# Shaping a nanobody against MepB

The target is MepB, a protein from Bacillales bacteria, or possibly one domain of it. The site spans several strands and the loops and helices beside them.

Target sequence: MKDFYRTLSFMNETIYRPIGLLIGNIQAEEQNAKYKAGTFQLSHKTIRFRVANNTPNKIGQFVAVWKKDDENKNRPYTYDEALDLLVVTVFKNRYEYGQFIFPKDILLKNNLLKTDSTEGKMGFRVYPEWDRPESSQGLKTQKWQLRYFIDMKEKKRTELLKWFGQ

Starting nanobody: QVQLQESGGGLVQSGGSLRLSCAASRNIGTFSVMGWYRQAPGNQRELVASITSEGSAYYVDSVKGRFTISRDIAENTVYLQMNSLNPEDTAVYYCKGALIRDGSLTAYWGKGTQVTVSS

Modelled complex:
């Protein structure tokens, strides 16, 4: 819970505020808390936020995206439950990181959201540009994911604005 | 329960106008953001316009100057005034509202209303 707010405060100071995006309606999530889970409004977009976890013996990083149903069982989010963007932060090290900015329709296209015709998923691996997956499936996954990836270095941060029509 | 109900769709000739309404089952002042989305056949659902709890409106470029989002808190209703309609505006229009519920910012959707613009 506190880790989410601390992480988001850092992101706001280093990314959102400097490029003119207004954060609001911030809520840490108890579900998926080990991935610094939360939701917020960023200008006119609604955001589900995660930090992926490194698994040292596996290439890529893992992130959970499930919720509890009425019977206290985990399930994927539905398309209608999905917010405008899923933002997955990945750290290369203490100071270097990037963000995947996944529009809900891209999550649907890649079977991450539940509909009548798609199962959705409760978690998945992400492959930032510095990871080198070896399997054909990992490479295929990285290829589509990198279209939504921003390395949060200096001038690259403004690329985020393309999802806000600016 | 949070329920959103759209109305005001229909058939209109190019150049015409329609006003969509979205009635909410709870005080719309509690929504962090409300908005209108549309989905044409074969396309993905896309944002058209949104309005924050502070009254700040946002429009996508394709509708700026033609569409106006507004709200009436007393009537618990959000409106989309659509002027200068063209066939490319033909779609199912969905109302969306988001508010914090059960520890998350949570989105709710209406069932949609059809807008058809003939040439």
């Amino acid at each position: 819970m506190k880790d989410f707010y601390r992480t988001l405060s850092f992101m706001n100071e280093t990314i959102y505020r400097p490029i003119g995006l207004l954060i609001g309606n911030i809520q840490a999530e108890e579900q998926n808390a080990k991935y610094k889970a939360g939701t917020f409004q960023l200008s006119h977009k609604t955001i589900r936020f995660r930090v992926a976890n490194n698994t040292p013996n596996k290439i890529g990083q893992f992130v959970a995206v499930w919720k509890k149903d009425d019977e206290n069982k985990n399930r994927p989010y539905t398309y209608d439950e999905a917010l405008d963007l899923l933002v997955v932060t990945v750290f290369k090290n203490r100071y270097e990181y990037g963000q995947f900015i996944f529009p809900k329709d891209i999550l649907l296209k890649n079977n991450l959201l539940k509909t009548d015709s798609t199962e959705g998923k409760m978690g998945f691996r992400v492959y930032p540009e510095w990871d080198r997956p070896e399997s054909s499936q990992g490479l295929k996954t990285q290829k589509w994911q990198l279209r939504y990836f921003i390395d949060m270095k200096e001038k690259k941060r403004t690329e985020l604005l393309k999802w806000f029509g600016q | 329960q949070v329920q959103l109900q759209e109305s005001g769709g229909g058939l209109v000739q190019s150049g015409g106008s329609l006003r969509l309404s979205c009635a909410a089952s709870r005080n719309i002042g509690t929504f962090s953001v409300m908005g209108w989305y549309r989905q044409a056949p074969g396309n993905q659902r896309e944002l058209v316009a949104s309005i924050t709890s502070e009254g700040s409106a946002y429009y996508v470029d394709s509708v700026k100057g033609r569409f106006t989002i507004s709200r009436d808190i007393a009537e618990n209703t959000v409106y989309l005034q659509m002027n200068s309609l063209n066939p490319e505006d033909t779609a199912v229009y969905y109302c969306k509202g988001a508010l914090i519920r059960d520890g998350s910012l949570t989105a709710y959707w209406g069932k949609g209303t059809q807008v058809t613009v003939s040439s």

Structures and binding outcomes here are computer predictions, not measurements. Numbering is sequential along each chain, not by an antibody scheme. Mutations are always in the nanobody, and in each contact its residue comes first, the target's second.

At the start, the nanobody's CDR3 loop lies on the target's strands, CDR2 meets the target's His44, and framework residues reach the target's Asp80 and Asp84. Each step mutates the running best.

## The CDR loops and their footholds

Step 1 makes S104T and L105M. Ser104 hydrogen-bonds to Glu29, while Leu105 rests on Thr39, Phe40 and Thr46, its backbone bonding to Thr39. Is this variant a stronger binder than the starting design?

Result: No, it is predicted to be far weaker. No reliable pose emerges. This stretch may fit too snugly for a branched threonine or a longer methionine.

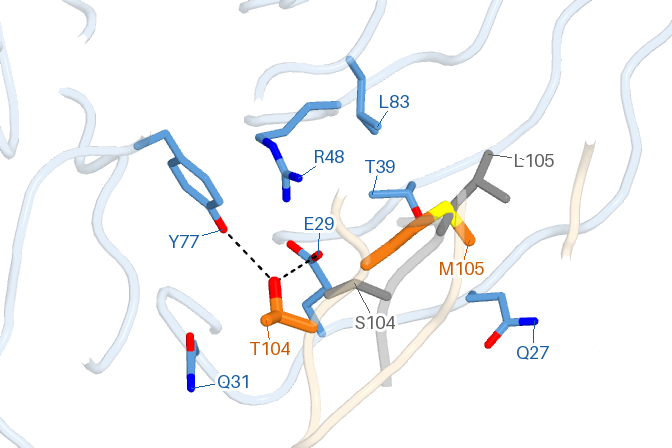
S104T and L105M near target Glu29 and Thr39, with old side chains gray, new ones orange and target residues blue. Each close-up shows one of several predicted models, with close polar atoms joined by dashes; the discussion ignores those that don't recur across predictions.

Step 2 makes Y58R, K96R and I100T. Tyr58 leans on His44, Lys96 bonds to Thr46 and forms a salt bridge with Asp84, and Ile100 touches Asn25 and Gln27. Are these worth keeping for binding?

Result: Yes, predicted binding improves, and this becomes the running best. Arg58 touches His44 and Gln166 and hydrogen-bonds to Ser43 and the Phe164 backbone. Arg96 keeps the salt bridge and bonds to the Ala82 backbone, despite the target's positive Lys104 nearby. Thr100 stays on Gln27, while Thr52 and Ser56 now engage His44. Arginine's reach may suit these polar patches, but the three mutations share the credit.

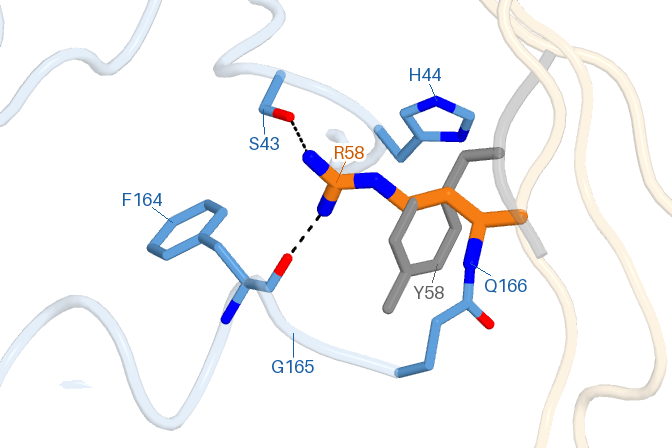
Y58R beside target Ser43, His44, Phe164 and Gln166.

Step 3 makes Y59R and G103A. Tyr59 only grazes Gln166, and Gly103 brushes Gln27, Ala28 and Glu29. Would this variant outcompete the running best?

Result: No, it is predicted to lose badly. It finds no dependable pose. Such faint contacts explain little, though CDR3 may need a backbone shape that glycine adopts most easily.

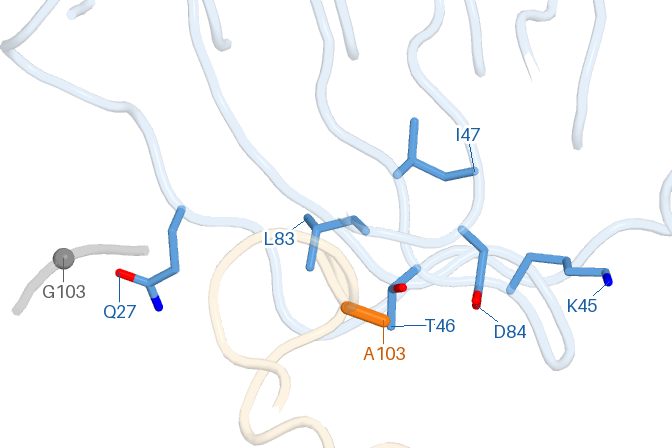
G103A laid onto the earlier pose, with target Gln27, Thr46 and Leu83.

Step 4 makes S32D and T100I. Ser32 touches Asn25 and bonds through its backbone to Gln41, while Thr100 rests on Gln27. Is this predicted to be the better binder?

Result: No, far worse. The nanobody docks differently, with Asp32 forming a salt bridge to Arg75 and Ile100 against Arg75 and Thr78. Isoleucine sat in the original pose, so the new negative charge is the likelier cause.

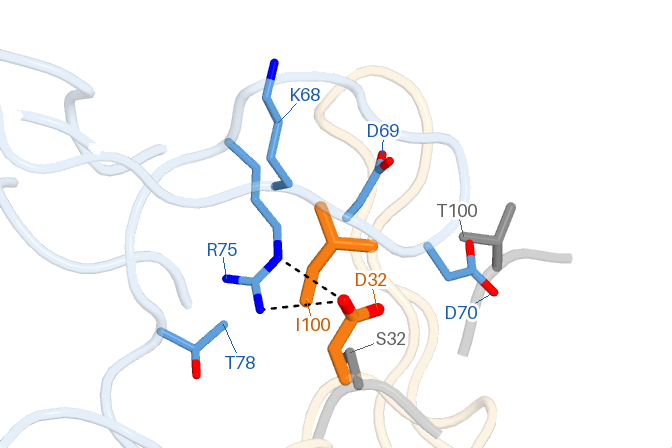
S32D and T100I in an overlay, with target Arg75 and Thr78.

Step 5 makes E54D and A107P. Glu54 has no lasting target contact, and Ala107 skims Asp80, Ala82 and Leu83. Is affinity likely to rise or fall?

Result: It is predicted to rise, and both mutations carry forward. Asp54 also makes no steady contact, but Pro107 settles against Glu81 and Leu83, and Arg96 trades its Ala82 bond for one to Thr46. Proline's ring plausibly adds nonpolar contact while stiffening the loop.

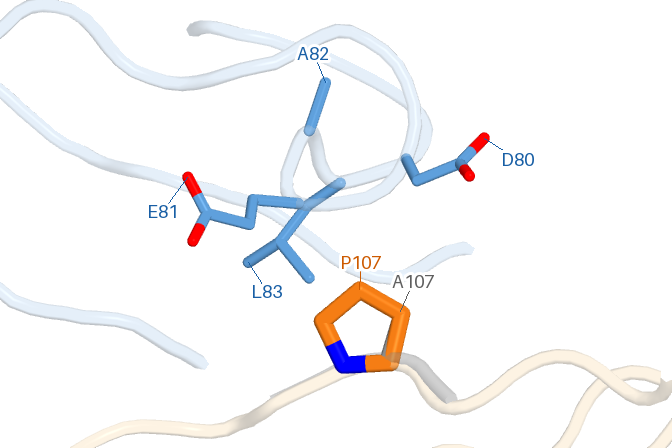
A107P beside target Asp80, Glu81, Ala82 and Leu83.

Step 6 makes A98G and L105P. Ala98 lightly meets Thr46. Leu105 lies on Phe40, Gln41 and Thr46, its backbone bonded to Thr39. Does this pair make a stronger binder?

Result: No, a far weaker one is predicted, with no trustworthy pose. Proline lacks leucine's reach and has no backbone NH, so it probably sits poorly against a strand. Glycine may also loosen the loop.

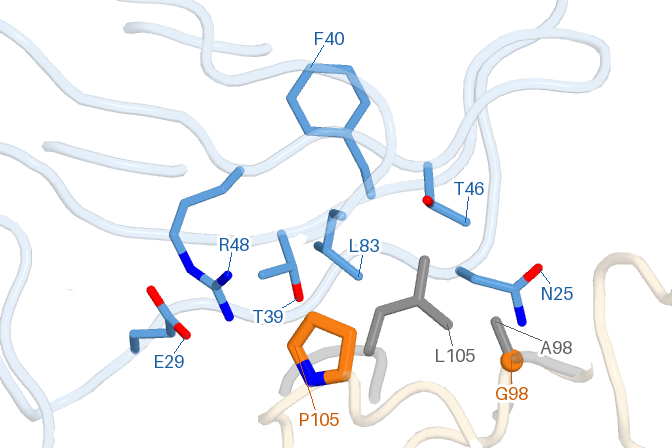
A98G and L105P laid onto the earlier pose, with target Thr39, Phe40 and Thr46.

## The target's His44 loop and Asp84 patch

Step 7 makes R58Y, R96K and P107A. Arg58 contacts Ser43, His44 and Phe164, Arg96 holds Thr46 and Asp84, and Pro107 sits on Glu81 and Leu83. Are these reversions worth adopting?

Result: No, predicted binding declines sharply. Tyr58 touches only His44, Ser50 and Ser56 lose their bonds to that histidine, and Ala107 makes only glancing contact. Lys96 keeps both partners. New bonds from Ser32 to Gln41 and Tyr37 to Asp84 apparently cannot compensate.

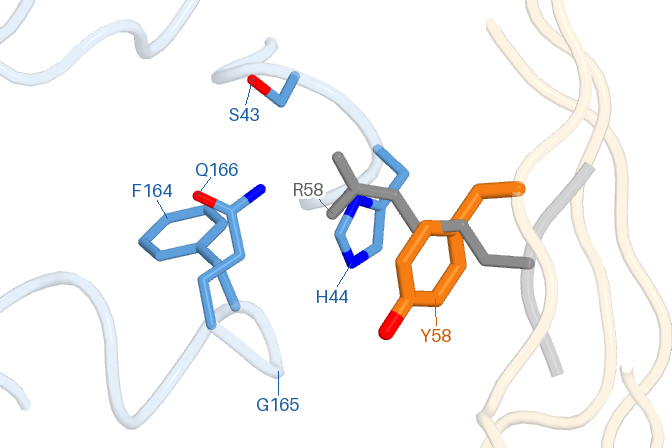
R58Y with target Ser43, His44 and Phe164.

Step 8 makes only R58Y and R96K, replacing the arginines that reach Ser43, His44 and Phe164, and Thr46 and Asp84. Would this variant outcompete the running best?

Result: No, it is predicted to lose. Lys96 keeps just the salt bridge. Tyr58 touches His44, but Ser50, Thr52 and Ser56 all let go of it, perhaps disturbed by the bulky ring. The loss is milder than in step 7, which differs only at position 107, so proline seems to help.

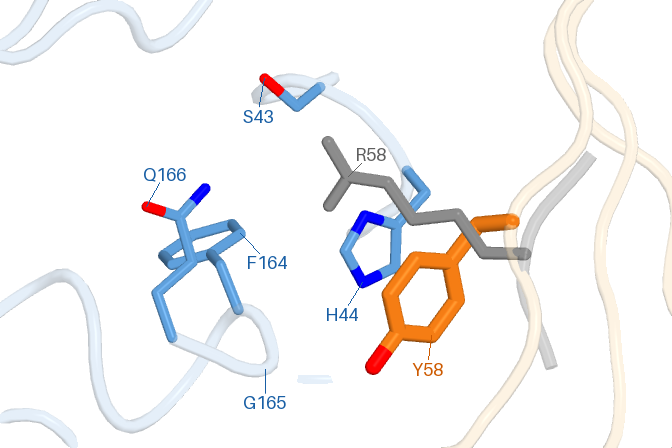
R58Y beside the target's Ser43, His44 and Gln166.

Step 9 makes S56H and R96Q. Ser56 hydrogen-bonds to His44, and Arg96 pairs with Asp84 and Thr46. Is this predicted to be the better binder?

Result: No, much worse. The pose changes, with His56 against His44 and Gln96 bonded to the Ile26 backbone. Neutral glutamine cannot form the salt bridge, which may release an anchor, though histidine's bulk could contribute.

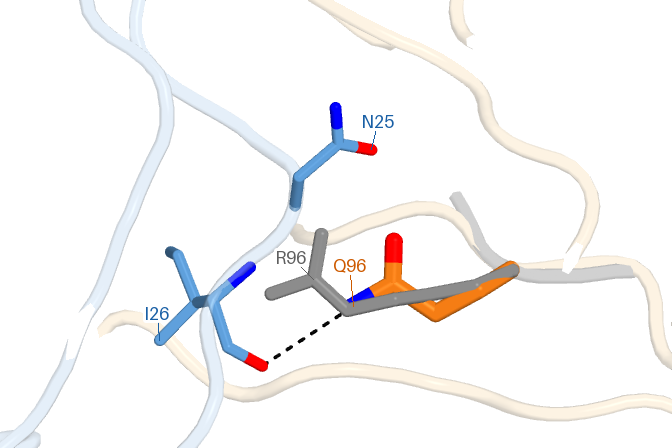
R96Q in an overlay, with target Asn25 and Ile26.

Step 10 makes S56P, R96G and T100F. Ser56 bonds to His44, Arg96 to Asp84 and Thr46, and Thr100 touches Gln27. Is this variant likely to gain or lose affinity?

Result: A large loss is predicted, and no convincing pose forms. Removing a hydroxyl, removing a charge or adding a large ring could each be responsible.

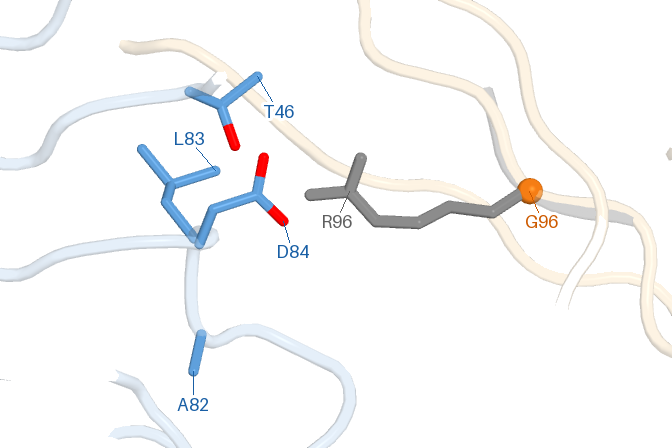
R96G laid onto the earlier pose, with target Thr46 and Asp84.

Step 11 makes R96K and P107A, where Arg96 meets Thr46 and Asp84 and Pro107 meets Glu81 and Leu83. Is this a stronger binder than the running best?

Result: No, it is predicted to be weaker. Lys96 keeps Asp84 but drops Thr46, and Ala107 loses the close packing. Bonds appear from Ser32 to Gln41 and Thr100 to Asn25. Step 7 differs only by having Tyr58 and falls further, which favors arginine over tyrosine there.

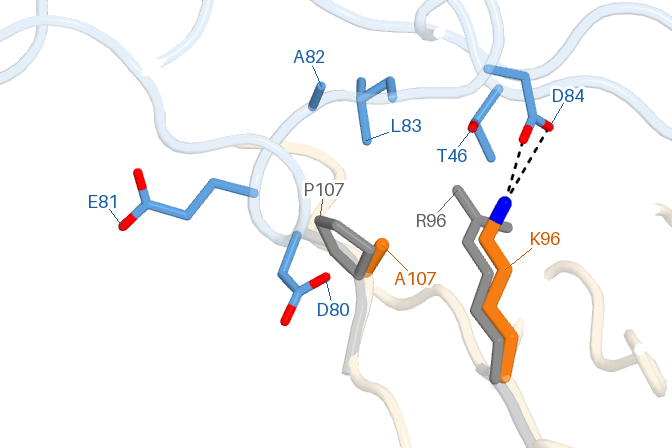
R96K and P107A with target Thr46, Glu81, Leu83 and Asp84.

## CDR2, CDR3 and the target's strands

Step 12 makes S56P, G103A and S104T. Ser56 bonds to His44, Gly103 brushes Gln27 through Glu29, and Ser104 bonds to Glu29. Would these be worth keeping?

Result: No, predicted binding drops steeply, with no credible pose. Each mutation has already appeared in a variant that fared similarly, but never alone. Crowding at the CDR3 tip is one possible cause.

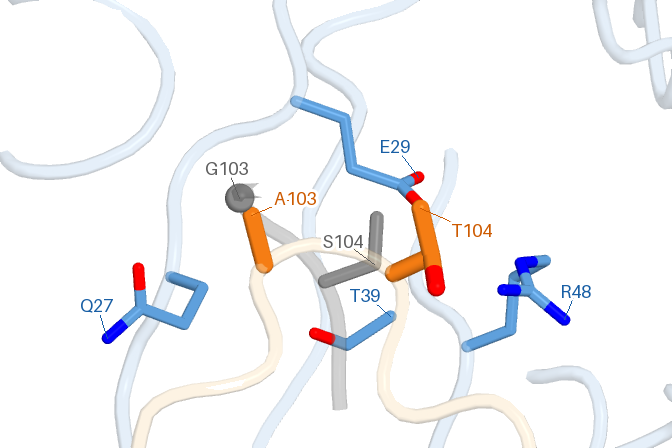
G103A and S104T laid onto the earlier pose, with target Gln27 and Glu29.

Step 13 makes A57I and R58Y. Ala57 grazes His44, while Arg58 contacts Ser43, His44 and Phe164. Would this variant outcompete the running best?

Result: No, it is expected to lose. Ile57 finds no steady partner and Tyr58 touches only His44, although Tyr37 gains a bond to Asp84. Ser50, Thr52 and Ser56 again lose His44, suggesting that tyrosine unsettles this cluster.

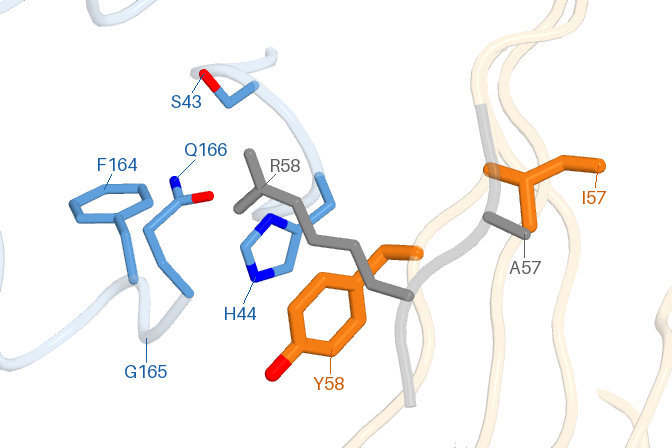
A57I and R58Y with target Ser43, His44 and Phe164.

Step 14 makes A98V and S104A. Ala98 just reaches Thr46, and Ser104 hydrogen-bonds to Glu29. Is this predicted to be the better binder?

Result: Yes, and it becomes the running best. Val98 packs against Thr46, and Ala104 rests on Glu29 without the hydrogen bond. Leu105 trades Gln41 for Leu83, Ser32 leaves Asn25 and adds a bond to Gln41, and Arg96 releases Thr46. Valine may fill a gap, and the serine hydroxyl appears dispensable, but neither mutation is tested alone.

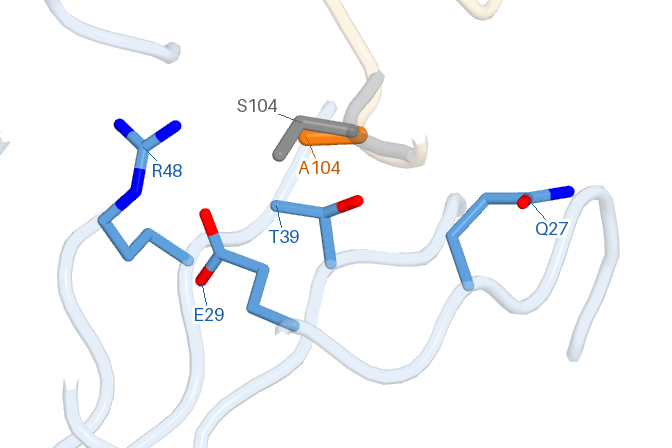
S104A with target Gln27, Glu29, Thr39 and Arg48.

Step 15 makes S32K and T52Q. Ser32 bonds to Gln41 through backbone and side chain, and Thr52 leans on His44. Is affinity likely to rise or fall?

Result: It is predicted to fall. Lys32 touches Asn25 and leaves Gln41. Gln52 stays on His44, but Ser56 loses its bond there, and Arg58 swaps its Ser43 and Phe164 bonds for one to His44. The longer side chains probably disturb closely spaced polar contacts.

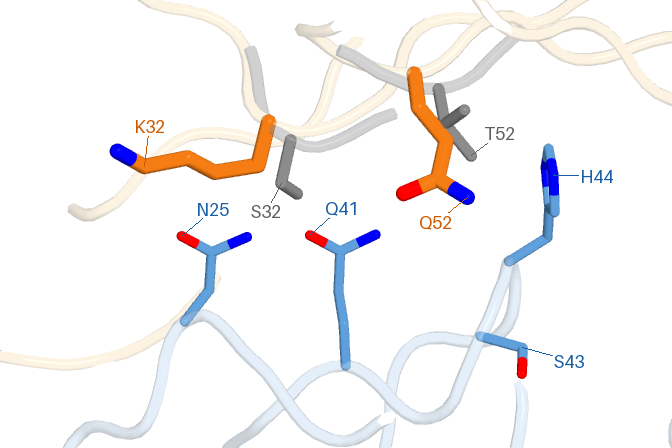
S32K and T52Q with target Asn25, Gln41, Ser43 and His44.

## CDR2 and the arginine contacts

Step 16 makes I51V and S56N. Ile51 skims His44, and Ser56 hydrogen-bonds to it. Is this a stronger binder?

Result: No, it is predicted to be equivalent, so the running best stays. Val51 remains peripheral and Asn56 keeps the bond, suggesting that another small polar side chain can do serine's job.

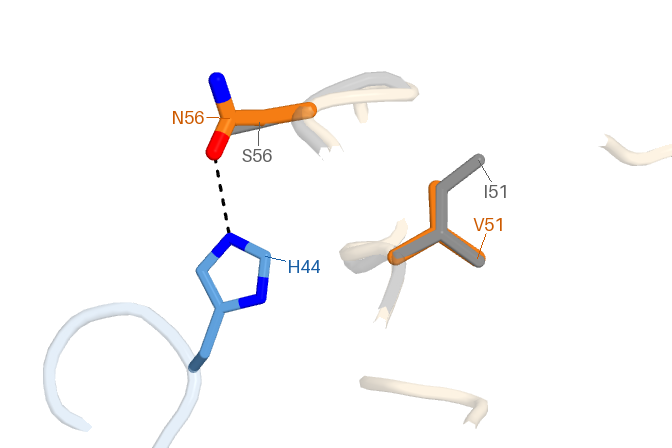
I51V and S56N beside target His44.

Step 17 tries R58Y and R96K on the current running best. Arg58 contacts Ser43, His44, Phe164 and Gln166, and Arg96 pairs with Asp84. Is the swap worth adopting here?

Result: No, predicted binding declines. Lys96 preserves the salt bridge, but Tyr58 keeps only His44. Ser50 loses its His44 bond, and Ser32 slips from Gln41 to Asn25. The tyrosine again seems to unsettle its neighbors.

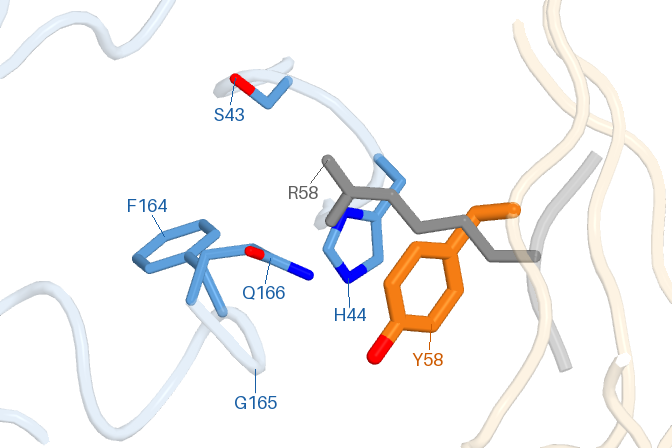
R58Y with target Ser43, His44, Phe164 and Gln166.

Step 18 makes A57Y and R58L. Ala57 brushes His44, and Arg58 touches His44 and Gln166 while bonding to Ser43 and Phe164. Would this variant outcompete the running best?

Result: Plausibly not, as the predictions are evenly matched, and the running best stays. Tyr57 hardly touches the target and Leu58 contacts only His44, yet Ser50, Thr52 and Ser56 keep their hold. Arginine's own hydrogen bonds may therefore matter less than leaving that cluster intact.

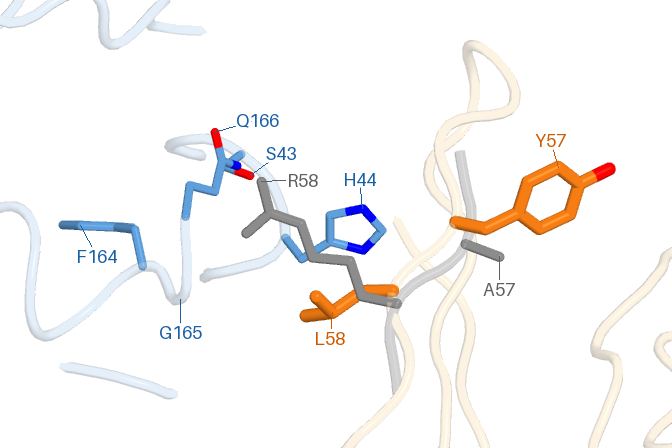
A57Y and R58L with target Ser43, His44 and Gln166.

## What MepB wants from a binder

The best design comes from step 14 and carries E54D, Y58R, K96R, A98V, I100T, S104A and A107P. It is predicted to bind far better than the start, with a confidently modelled interface.

Final nanobody: QVQLQESGGGLVQSGGSLRLSCAASRNIGTFSVMGWYRQAPGNQRELVASITSDGSARYVDSVKGRFTISRDIAENTVYLQMNSLNPEDTAVYYCRGVLTRDGALTPYWGKGTQVTVSS

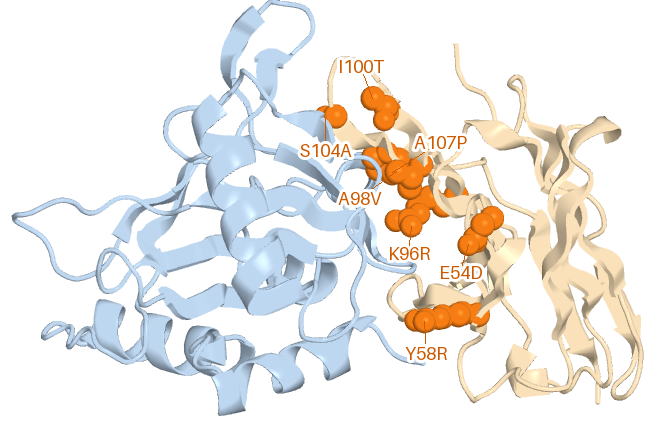
The final complex, with the target pale blue, the nanobody pale orange and its changed side chains as orange spheres.

The predictions favor a compact, largely nonpolar CDR3 surface: Val98 on Thr46, Leu105 across Thr39, Phe40, Thr46 and Leu83, and Pro107 on Glu81 and Leu83. Small residues at the nanobody's positions 103 and 104 complete the loop.

Against the target's acidic patch they favor positive charge, with Arg96 meeting Asp84 and framework Arg45 meeting Asp80. Around the target's His44 they favor small polar residues at nanobody positions 50, 52 and 56, with arginine at 58, or leucine alongside Tyr57. Ser32 suits the target's Gln41.

In the nanobody, they argue against tyrosine at 58, a neutral residue at 96, a charge at 32, proline at 56, alanine at 103, threonine at 104 and replacing Leu105. Most of these warnings rest on combined mutations, so each remains an inference.